# Nanobody substitutions against a DUF1659 domain-containing protein from Bacillota

Target sequence: MSTYTLRRSCRLIDERKNKLDVEYFLIEEFSLKEQCKTYGIKVETRENGKLTDTCSVSDVSVKQDEAIYILEKMADYEVTAVTARDVIEDMAL

Starting nanobody, numbered sequentially along the chain: DVQLVESGGGLVQAGGSLGLSCAASGTRFGPLRMGWYRQAPGKQREMVATSIGGGPPYYADSAKGRFTISRDNAKNTVYLQMNSLKPEDTAVYYCNYAERIEPGVGLIYWGQGTQVTVSS

Structure prediction before any mutation:
């Protein structure tokens, strides 16, 4: 069973008033591989309300505060779903 | 007020190299995220390379090992060096510039694009 909690969001607006919305979720689940509760990150990108991209990365950390730190940095830099996996993998190493 | 001007596109044979640049003017908050996207005829625009803050750059799989993004913050300019070009790299290349104006709210800008054509 996985729990998804919206932690951050951002909205980018271009000159033609098109909207790019990004939402960042903390994933909480029991990992059979790690034999404990682990925390992951999900990123959803919407263009003018339509979901266009999503990225889910499970088991980013066994520490909640570490996963939240990564998530918040991604939000601060407005990382979108298309690059999210690479960014998460870089920061978790 | 913000303007992005791409340059450096052109026709090149397969296996060749090309350097793109994009100069940003009129910015208010400095670059948060700059990058390169491309759109081939009949296809959706796709990310090619992204430069985020002071961290390492990120690339699409199709670009890894062949393309290099760099930036000159003093000139508000981002570059894309493209090596080992293939016909499938043919597209209009757009630079992209994002800035944050407050927590959770930002502005995004797109250039007009520069054509890259790779002949076989």
């Amino acid at each position: 069973m996985s729990t998804y909690t919206l932690r951050r969001s951002c909205r980018l607006i271009d000159e033609r008033k098109n909207k790019l919305d990004v939402e960042y979720f903390l994933i909480e689940e029991f990992s059979l591989k790690e034999q404990c509760k682990t925390y992951g990150i999900k990123v959803e990108t919407r263009e003018n309300g339509k979901l266009t991209d999503t990225c889910s990365v499970s088991d980013v950390s066994v520490k909640q505060d570490e996963a939240i730190y990564i998530l918040e940095k991604m939000a601060d830099y407005e990382v979108t779903a298309v690059t999210a996996r690479d960014v998460i993998e870089d920061m978790a190493l | 007020d913000v303007q992005l001007v791409e340059s450096g596109g052109g026709l090149v044979q397969a296996g060749g190299s090309l350097g793109l640049s994009c100069a940003a003017s009129g910015t208010r908050f400095g670059p948060l995220r700059m990058g390169w996207y491309r759109q081939a005829p009949g296809k959706q625009r796709e990310m090619v390379a992204t430069s985020i803050g002071g961290g390492p750059p990120y690339y699409a799989d199709s670009a890894k090992g062949r393309f290099t993004i760099s930036r000159d913050n003093a000139k508000n300019t981002v570059y894309l060096q493209m090596n080992s070009l293939k016909p499938e790299d043919t597209a209009v290349y757009y630079c992209n510039y994002a800035e944050r104006i407050e927590p959770g709210v930002g502005l995004i800008y797109w250039g007009q694009g520069t054509q890259v054509t790779v002949s076989s």

The structures and effects described here are computed predictions, unverified by measurement.

## p.Arg33Gln

In the binder's CDR1, Arg33 hydrogen-bonded to the backbone of target Glu78. With p.Arg33Gln, predicted binding improved, and this variant became the current lead. Gln33 kept that bond and also reached the backbone of target Tyr77, while binder Ile52 gained packing against target Val79. A shorter, neutral amide probably fitted this stretch of backbone better.

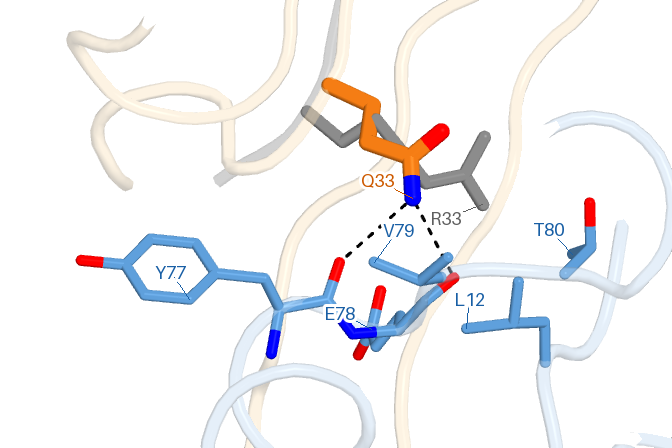
p.Arg33Gln, with the old side chain in gray, the new one in orange, and target residues including Tyr77, Glu78 and Val79 in blue. Here and below, any dashes link polar atoms that lie close in one sampled model; only those that persist from model to model count as bonds in the text.

## p.Tyr58Leu + p.Gly104Phe

Tyr58 in CDR2 lay against target Asp86 and Val87 and hydrogen-bonded to Asp90; Gly104 in CDR3 paired with the backbone of target Arg11. The variant performed far worse in the model than the current lead. No reliable complex emerged. Losing the hydroxyl or crowding the backbone pairing could each have been responsible.

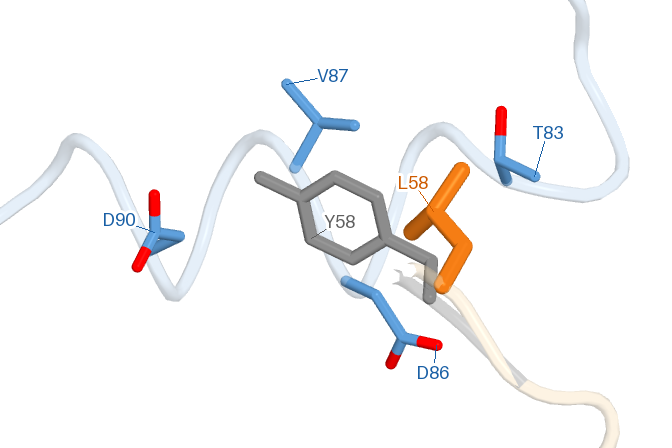
p.Tyr58Leu, laid onto the earlier pose, beside target Asp86, Val87 and Asp90.

## p.Ile52Met + p.Val105Arg + p.Gly106Leu

Ile52 in CDR2 rested on target Tyr77 and Val79. In CDR3, Val105 grazed target Arg11 and Glu78, and Gly106 made backbone hydrogen bonds with target Arg11 and Ile13. Introducing these substitutions sharply lowered predicted affinity. The binder's placement became uncertain, perhaps because larger side chains disturbed CDR3 beside the target strand.

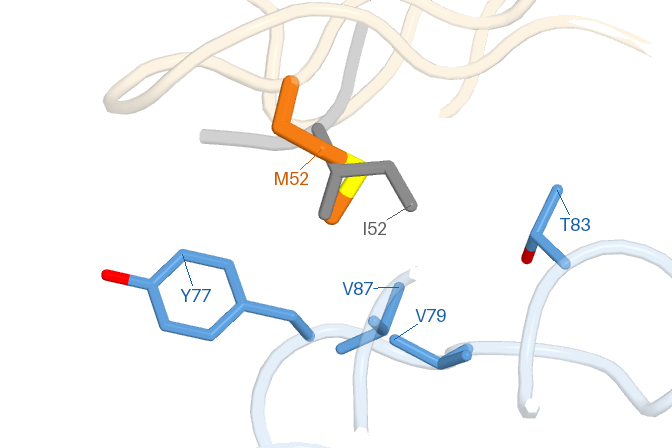
p.Ile52Met, overlaid on the earlier pose, near target Tyr77 and Val79.

## p.Leu32Glu + p.Tyr58Phe + p.Gly106Val

Leu32 in CDR1 packed against target Tyr77 and Glu78, Tyr58 bonded to target Asp90, and Gly106 paired with the target strand. The computed consequence for complex formation was a large loss, with no dependable pose. Glu32 may have been repelled by target Glu78, although the missing hydroxyl and the branched valine were also suspects.

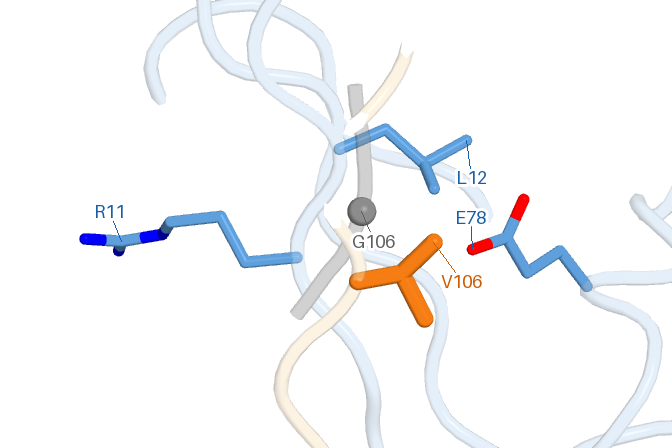
p.Gly106Val beside target Arg11, Leu12 and Glu78.

## p.Pro56Thr + p.Arg100Tyr + p.Gly106Asn

Pro56 in CDR2 brushed target Asp90, Arg100 in CDR3 formed a salt bridge with target Asp76, and Gly106 bonded to the strand's backbone. In the model, these substitutions left the binder much worse at binding. It found no clear orientation. Removing a positive charge from an acidic patch was one plausible cause.

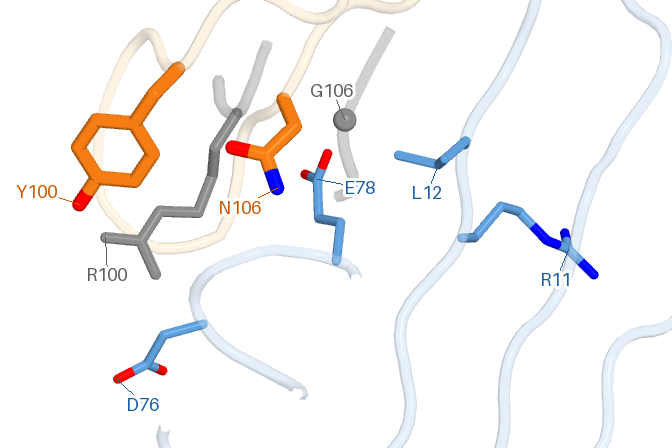
p.Gly106Asn and p.Arg100Tyr, placed on the earlier pose, with target Arg11, Asp76 and Glu78.

## p.Gln33Ser + p.Tyr58Phe + p.Val105Ile

Gln33 bonded to the backbone of target Tyr77 and Glu78, Tyr58 bonded to target Asp90, and Val105 lightly touched target Arg11 and Glu78. This combination was predicted to impair binding severely, and the complex could not be modelled confidently. Serine may have been too short to replace glutamine, and phenylalanine could not donate tyrosine's hydrogen bond.

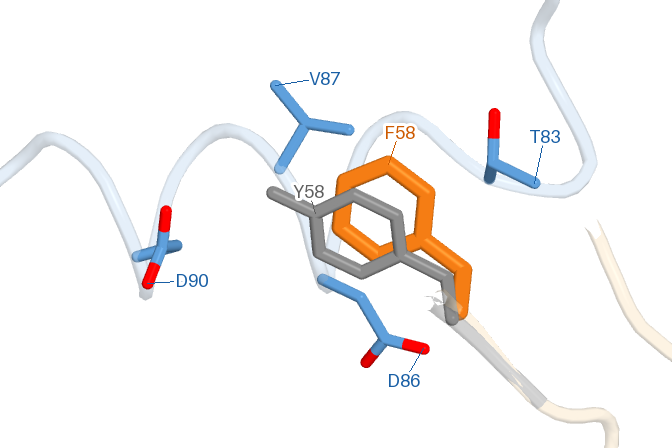
p.Tyr58Phe, superimposed on the earlier pose, facing target Asp86, Val87 and Asp90.

## p.Tyr58Ile + p.Gly104Ile + p.Leu107Met

Tyr58 sat on the target helix carrying Asp86, Val87 and Asp90. Gly104 paired with target Arg11, and Leu107 in CDR3 skimmed target Leu12 and Ile13. The predicted outcome was a steep decline in binding. Without a trustworthy pose the cause remained open, though the helix and strand contacts may both have suffered.

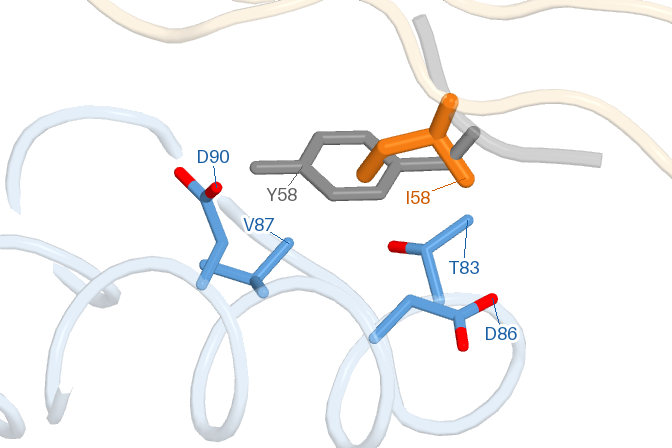
p.Tyr58Ile with target Thr83, Asp86, Val87 and Asp90.

## p.Ile52Tyr + p.Gly106Ser

Ile52 packed against target Tyr77 and Val79, while Gly106 held target Arg11 and Ile13 through its backbone alone. The variant performed better in the model than the current lead and replaced it.

Tyr52 kept the packing and added hydrogen bonds to target Thr83 and the backbone of Thr80. Ser106 retained the strand pairing, touched target Leu12 and hydrogen-bonded to Glu78. Binder Tyr58 also gained contact with target Thr83, and framework Lys64 formed a salt bridge with target Asp86. Each new hydroxyl apparently found polar partners without displacing existing contacts, though this variant could not apportion the credit.

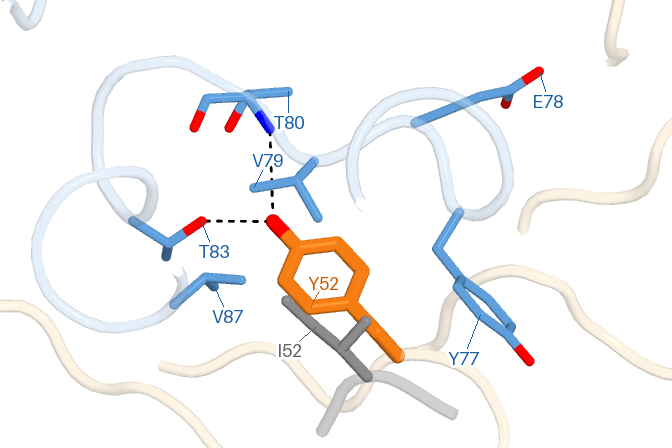
p.Ile52Tyr among target Tyr77, Val79, Thr80 and Thr83.

## p.Leu32Thr + p.Tyr52Trp + p.Ser106Lys

Leu32 rested on target Glu78, Tyr52 bonded to target Thr80 and Thr83, and Ser106 bonded to Glu78 and the target strand. Introducing these substitutions greatly reduced predicted affinity. No convincing pose remained; tryptophan and lysine may have been too bulky for sites that had accommodated tyrosine and serine.

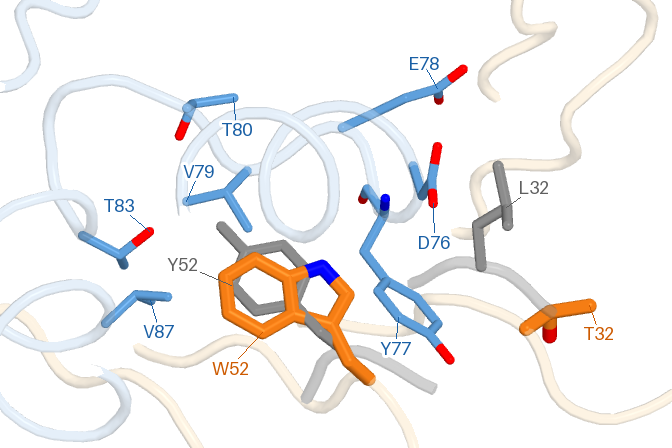
p.Tyr52Trp and p.Leu32Thr, laid onto the earlier pose, near target Tyr77, Glu78, Val79 and Thr83.

## p.Leu32Ile + p.Tyr52Leu + p.Ser106Gly

Leu32 and Ser106 both contacted target Glu78, while Tyr52 spanned target Tyr77, Val79, Thr80 and Thr83. The modelled effect on complex formation was a large loss.

Ile32 packed against target Tyr77 and Glu78, but Leu52 only grazed the target, and Gly106 kept just its backbone bonds. Binder Pro56 gained contact with target Asp90, while binder Tyr58 lost target Thr83. The missing ring and hydroxyls probably outweighed the added packing.

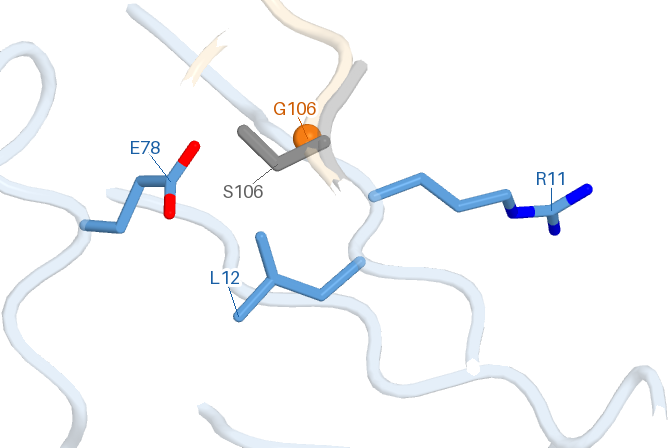
p.Ser106Gly next to target Arg11, Leu12 and Glu78.

## p.Tyr52Glu

Tyr52 lay against target Tyr77 and Val79 and bonded to Thr80 and Thr83. In the model, p.Tyr52Glu left the binder far worse at binding. Glu52 scarcely reached target Tyr77 and Val79, and binder Gln33, Met47 and Tyr58 also lost contacts. A carboxylate was probably a poor match for a partly hydrophobic site on an acidic surface.

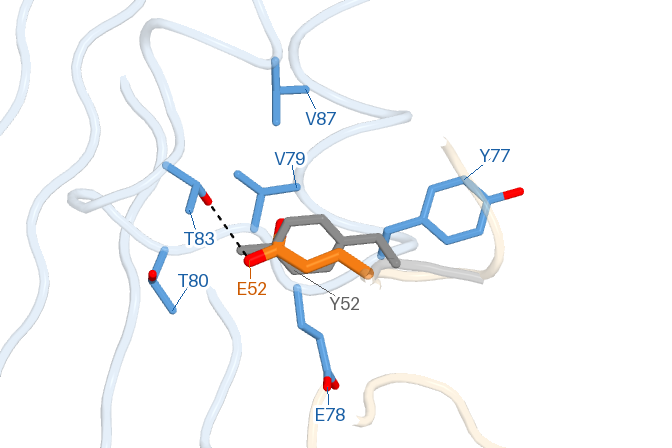
p.Tyr52Glu with target Tyr77, Val79, Thr80 and Thr83.

## p.Tyr52Phe + p.Val105Ile

Tyr52 combined ring packing with hydrogen bonds to target Thr80 and Thr83, whereas Val105 only brushed target Arg11, Ile13 and Glu78. The pair was predicted to impair binding.

Phe52 still packed against target Tyr77 and Val79 but lacked the hydrogen bonds. Ile105 remained peripheral, and binder Arg100 gained a salt bridge with target Glu78. The decline was milder than with leucine or glutamate at position 52, suggesting that the ring did part of the work and the hydroxyl added to it.

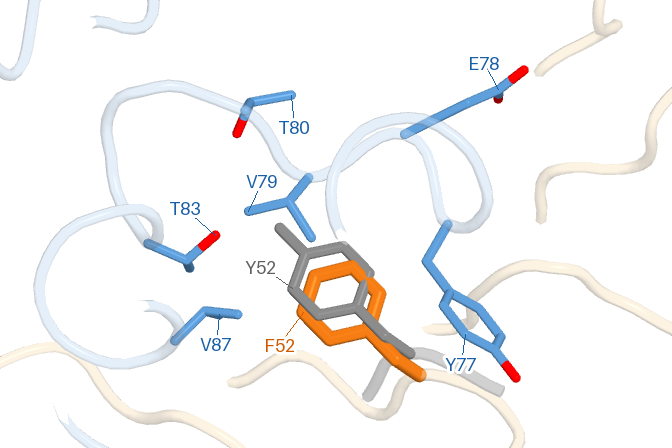
p.Tyr52Phe facing target Tyr77, Val79, Thr80 and Thr83.

## p.Tyr52Gly

Tyr52 reached from target Tyr77 and Val79 across to Thr80 and Thr83. With p.Tyr52Gly, predicted binding declined sharply, and no credible pose was found. Removing the whole side chain presumably left a gap in the interface and may have loosened CDR2.

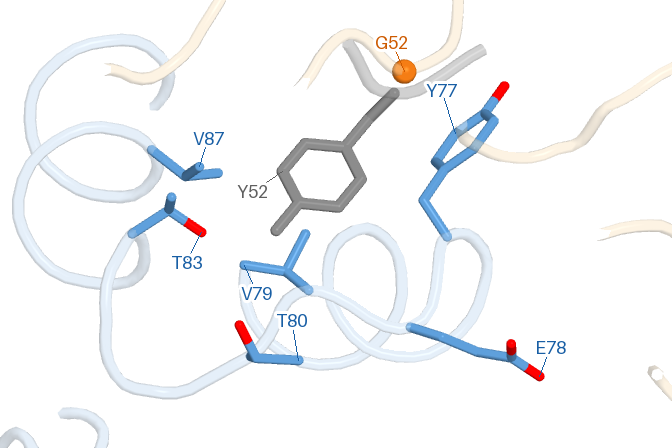
p.Tyr52Gly, overlaid on the earlier pose, near target Tyr77, Val79, Thr80 and Thr83.

## p.Tyr52Asn + p.Arg100Lys

Tyr52 contacted target Tyr77, Val79, Thr80 and Thr83, and Arg100 hydrogen-bonded to the backbone of target Asp76. The variant performed far worse in the model than the current lead.

Lys100 preserved the backbone bond, but Asn52 packed only against target Tyr77, and binder Gln33 lost its bond to target Glu78. Although polar, asparagine was probably too short to stand in for tyrosine.

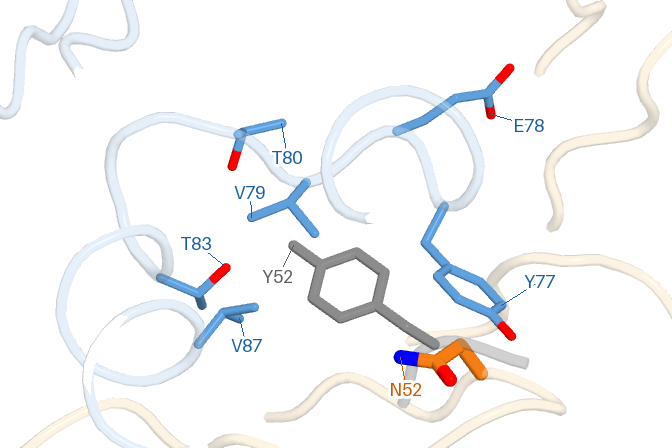
p.Tyr52Asn among target Tyr77, Val79, Thr80 and Thr83.

## p.Leu32Ile + p.Pro56Met + p.Ala98Val

Leu32 packed against target Glu78, while Pro56 and the CDR3 residue Ala98 made only glancing contact with target Asp90 and Leu12, respectively. Introducing these substitutions raised predicted affinity, and the variant became the current lead.

Ile32 stayed on target Glu78, Met56 settled against target Tyr77, and Val98 packed against target Leu12. Binder Tyr52 gained packing with target Thr83, and binder Arg100 formed a salt bridge with target Glu78, although binder Met47 and Ser106 lost some packing. Larger hydrophobic side chains probably filled spare room, but none was tested alone.

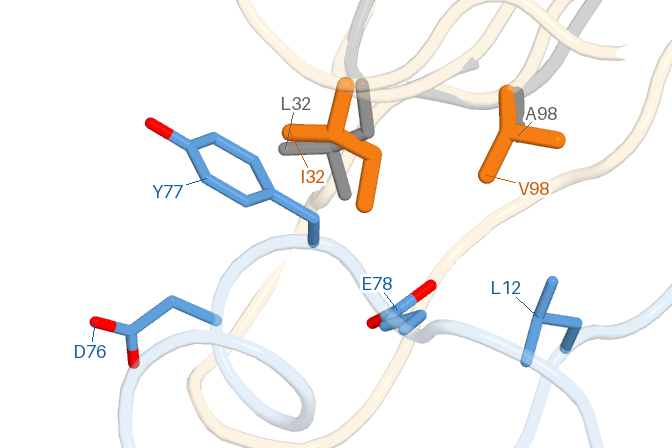
p.Leu32Ile and p.Ala98Val with target Leu12, Tyr77 and Glu78.

## p.Ser106Gly

Ser106 paired with the backbone of target Arg11 and Ile13 and hydrogen-bonded to Glu78. The predicted consequence of p.Ser106Gly for complex formation was a loss.

The backbone pairing survived and binder Ile32 gained contact with target Tyr77, but target Glu78 lost both the serine bond and its salt bridge with binder Arg100. This isolated substitution suggested that serine contributed in its own right, probably by helping to hold that carboxylate.

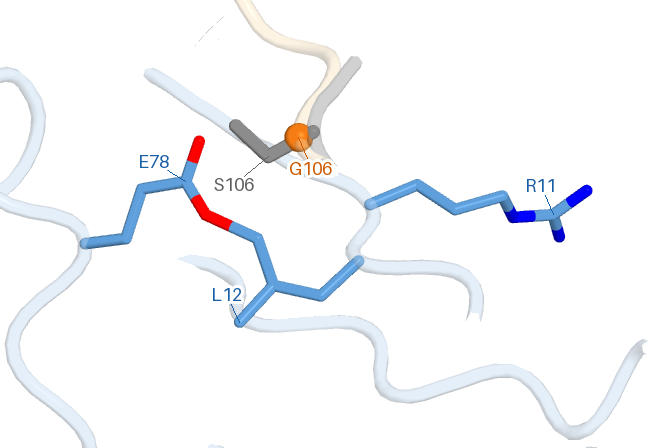
p.Ser106Gly beside target Arg11, Leu12 and Glu78.

## p.Tyr52Phe + p.Tyr58Arg + p.Ser106Ala

Tyr52 hydrogen-bonded to target Thr80 and Thr83, Tyr58 to target Asp90, and Ser106 to target Glu78. In the model, the substitutions left the binder much worse at binding, with no well-defined pose. Removing these hydroxyls together was a likely cause, and arginine apparently did not compensate despite the nearby target aspartates.

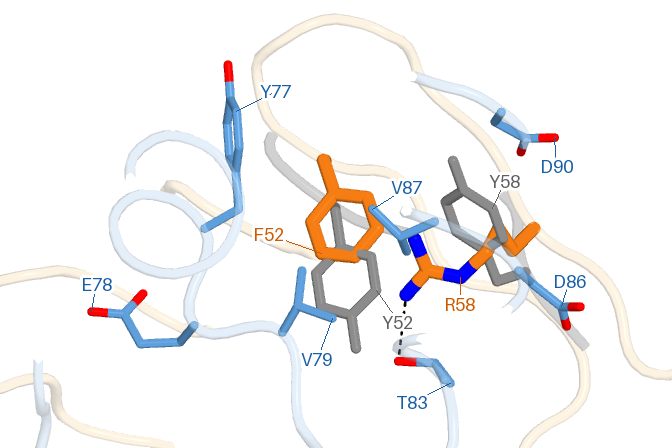
p.Tyr52Phe and p.Tyr58Arg with target Tyr77, Val79, Thr83, Asp86 and Asp90.

## p.Tyr58Phe + p.Gly104Arg + p.Ile108Glu

Tyr58 covered the target helix from Thr83 to Asp90, and Gly104 paired with target Arg11. Ile108 in CDR3 packed against target Leu12 and Asp14 and bonded to the backbone of Ile13. The combination was predicted to impair binding severely, and no reliable pose emerged. Glu108 may have traded hydrophobic packing for repulsion from target Asp14, though either other substitution could also have contributed.

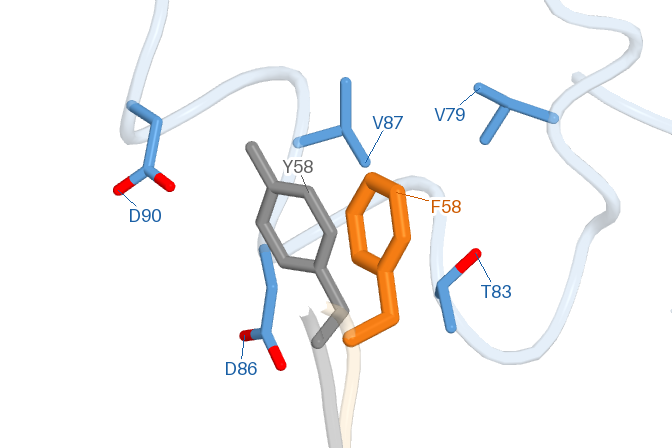
p.Tyr58Phe, placed on the earlier pose, against target Thr83, Asp86, Val87 and Asp90.

## Final design

The best design carried p.Leu32Ile + p.Arg33Gln + p.Ile52Tyr + p.Pro56Met + p.Ala98Val + p.Gly106Ser. It was predicted to bind far better than the starting nanobody, with a confidently modelled interface.

Final sequence: DVQLVESGGGLVQAGGSLGLSCAASGTRFGPIQMGWYRQAPGKQREMVATSYGGGMPYYADSAKGRFTISRDNAKNTVYLQMNSLKPEDTAVYYCNYVERIEPGVSLIYWGQGTQVTVSS

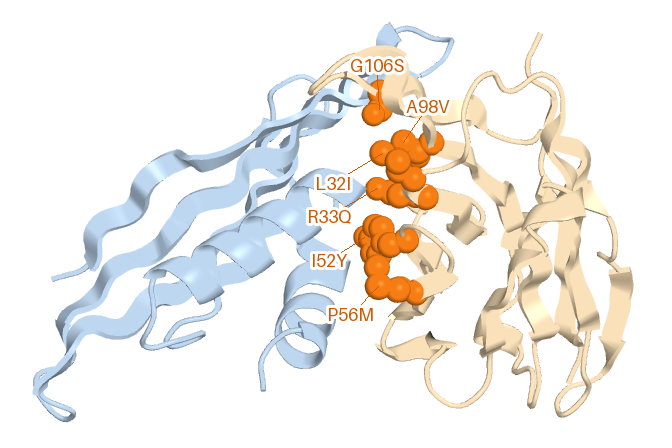
The final complex, with the target in pale blue, the binder in pale orange, and side chains differing from the start as orange spheres.

## What the predictions favored

Binder position 52 gave the clearest lesson. The predictions favored tyrosine, whose ring packed against target Tyr77 and Val79 while its hydroxyl reached Thr80 and Thr83. Every variant replacing it fared worse. Binder Tyr58 similarly combined packing on the target helix with a bond to Asp90, though it was never substituted alone. Framework Met47 and Lys64 supported this side through target Val82 and Asp86.

Along the target strand, the predictions favored backbone pairing by binder Gly104, Ser106 and Ile108, with Val98 and Ile108 covering target Leu12. Around target Asp76, Tyr77 and Glu78, they favored hydrogen-bond donors at binder Gln33 and Ser106, a positive charge at Arg100, and hydrophobic packing from Ile32 and Met56.

The changes to avoid were removing the hydroxyls at binder positions 52, 58 and 106, adding bulk at 104 or going beyond serine at 106, and placing glutamate at 32, 52 or 108 against this acidic surface. Only the preferences for Gln33, Tyr52 and Ser106 were backed by single substitutions; the rest were inferred from combinations and modelled contacts.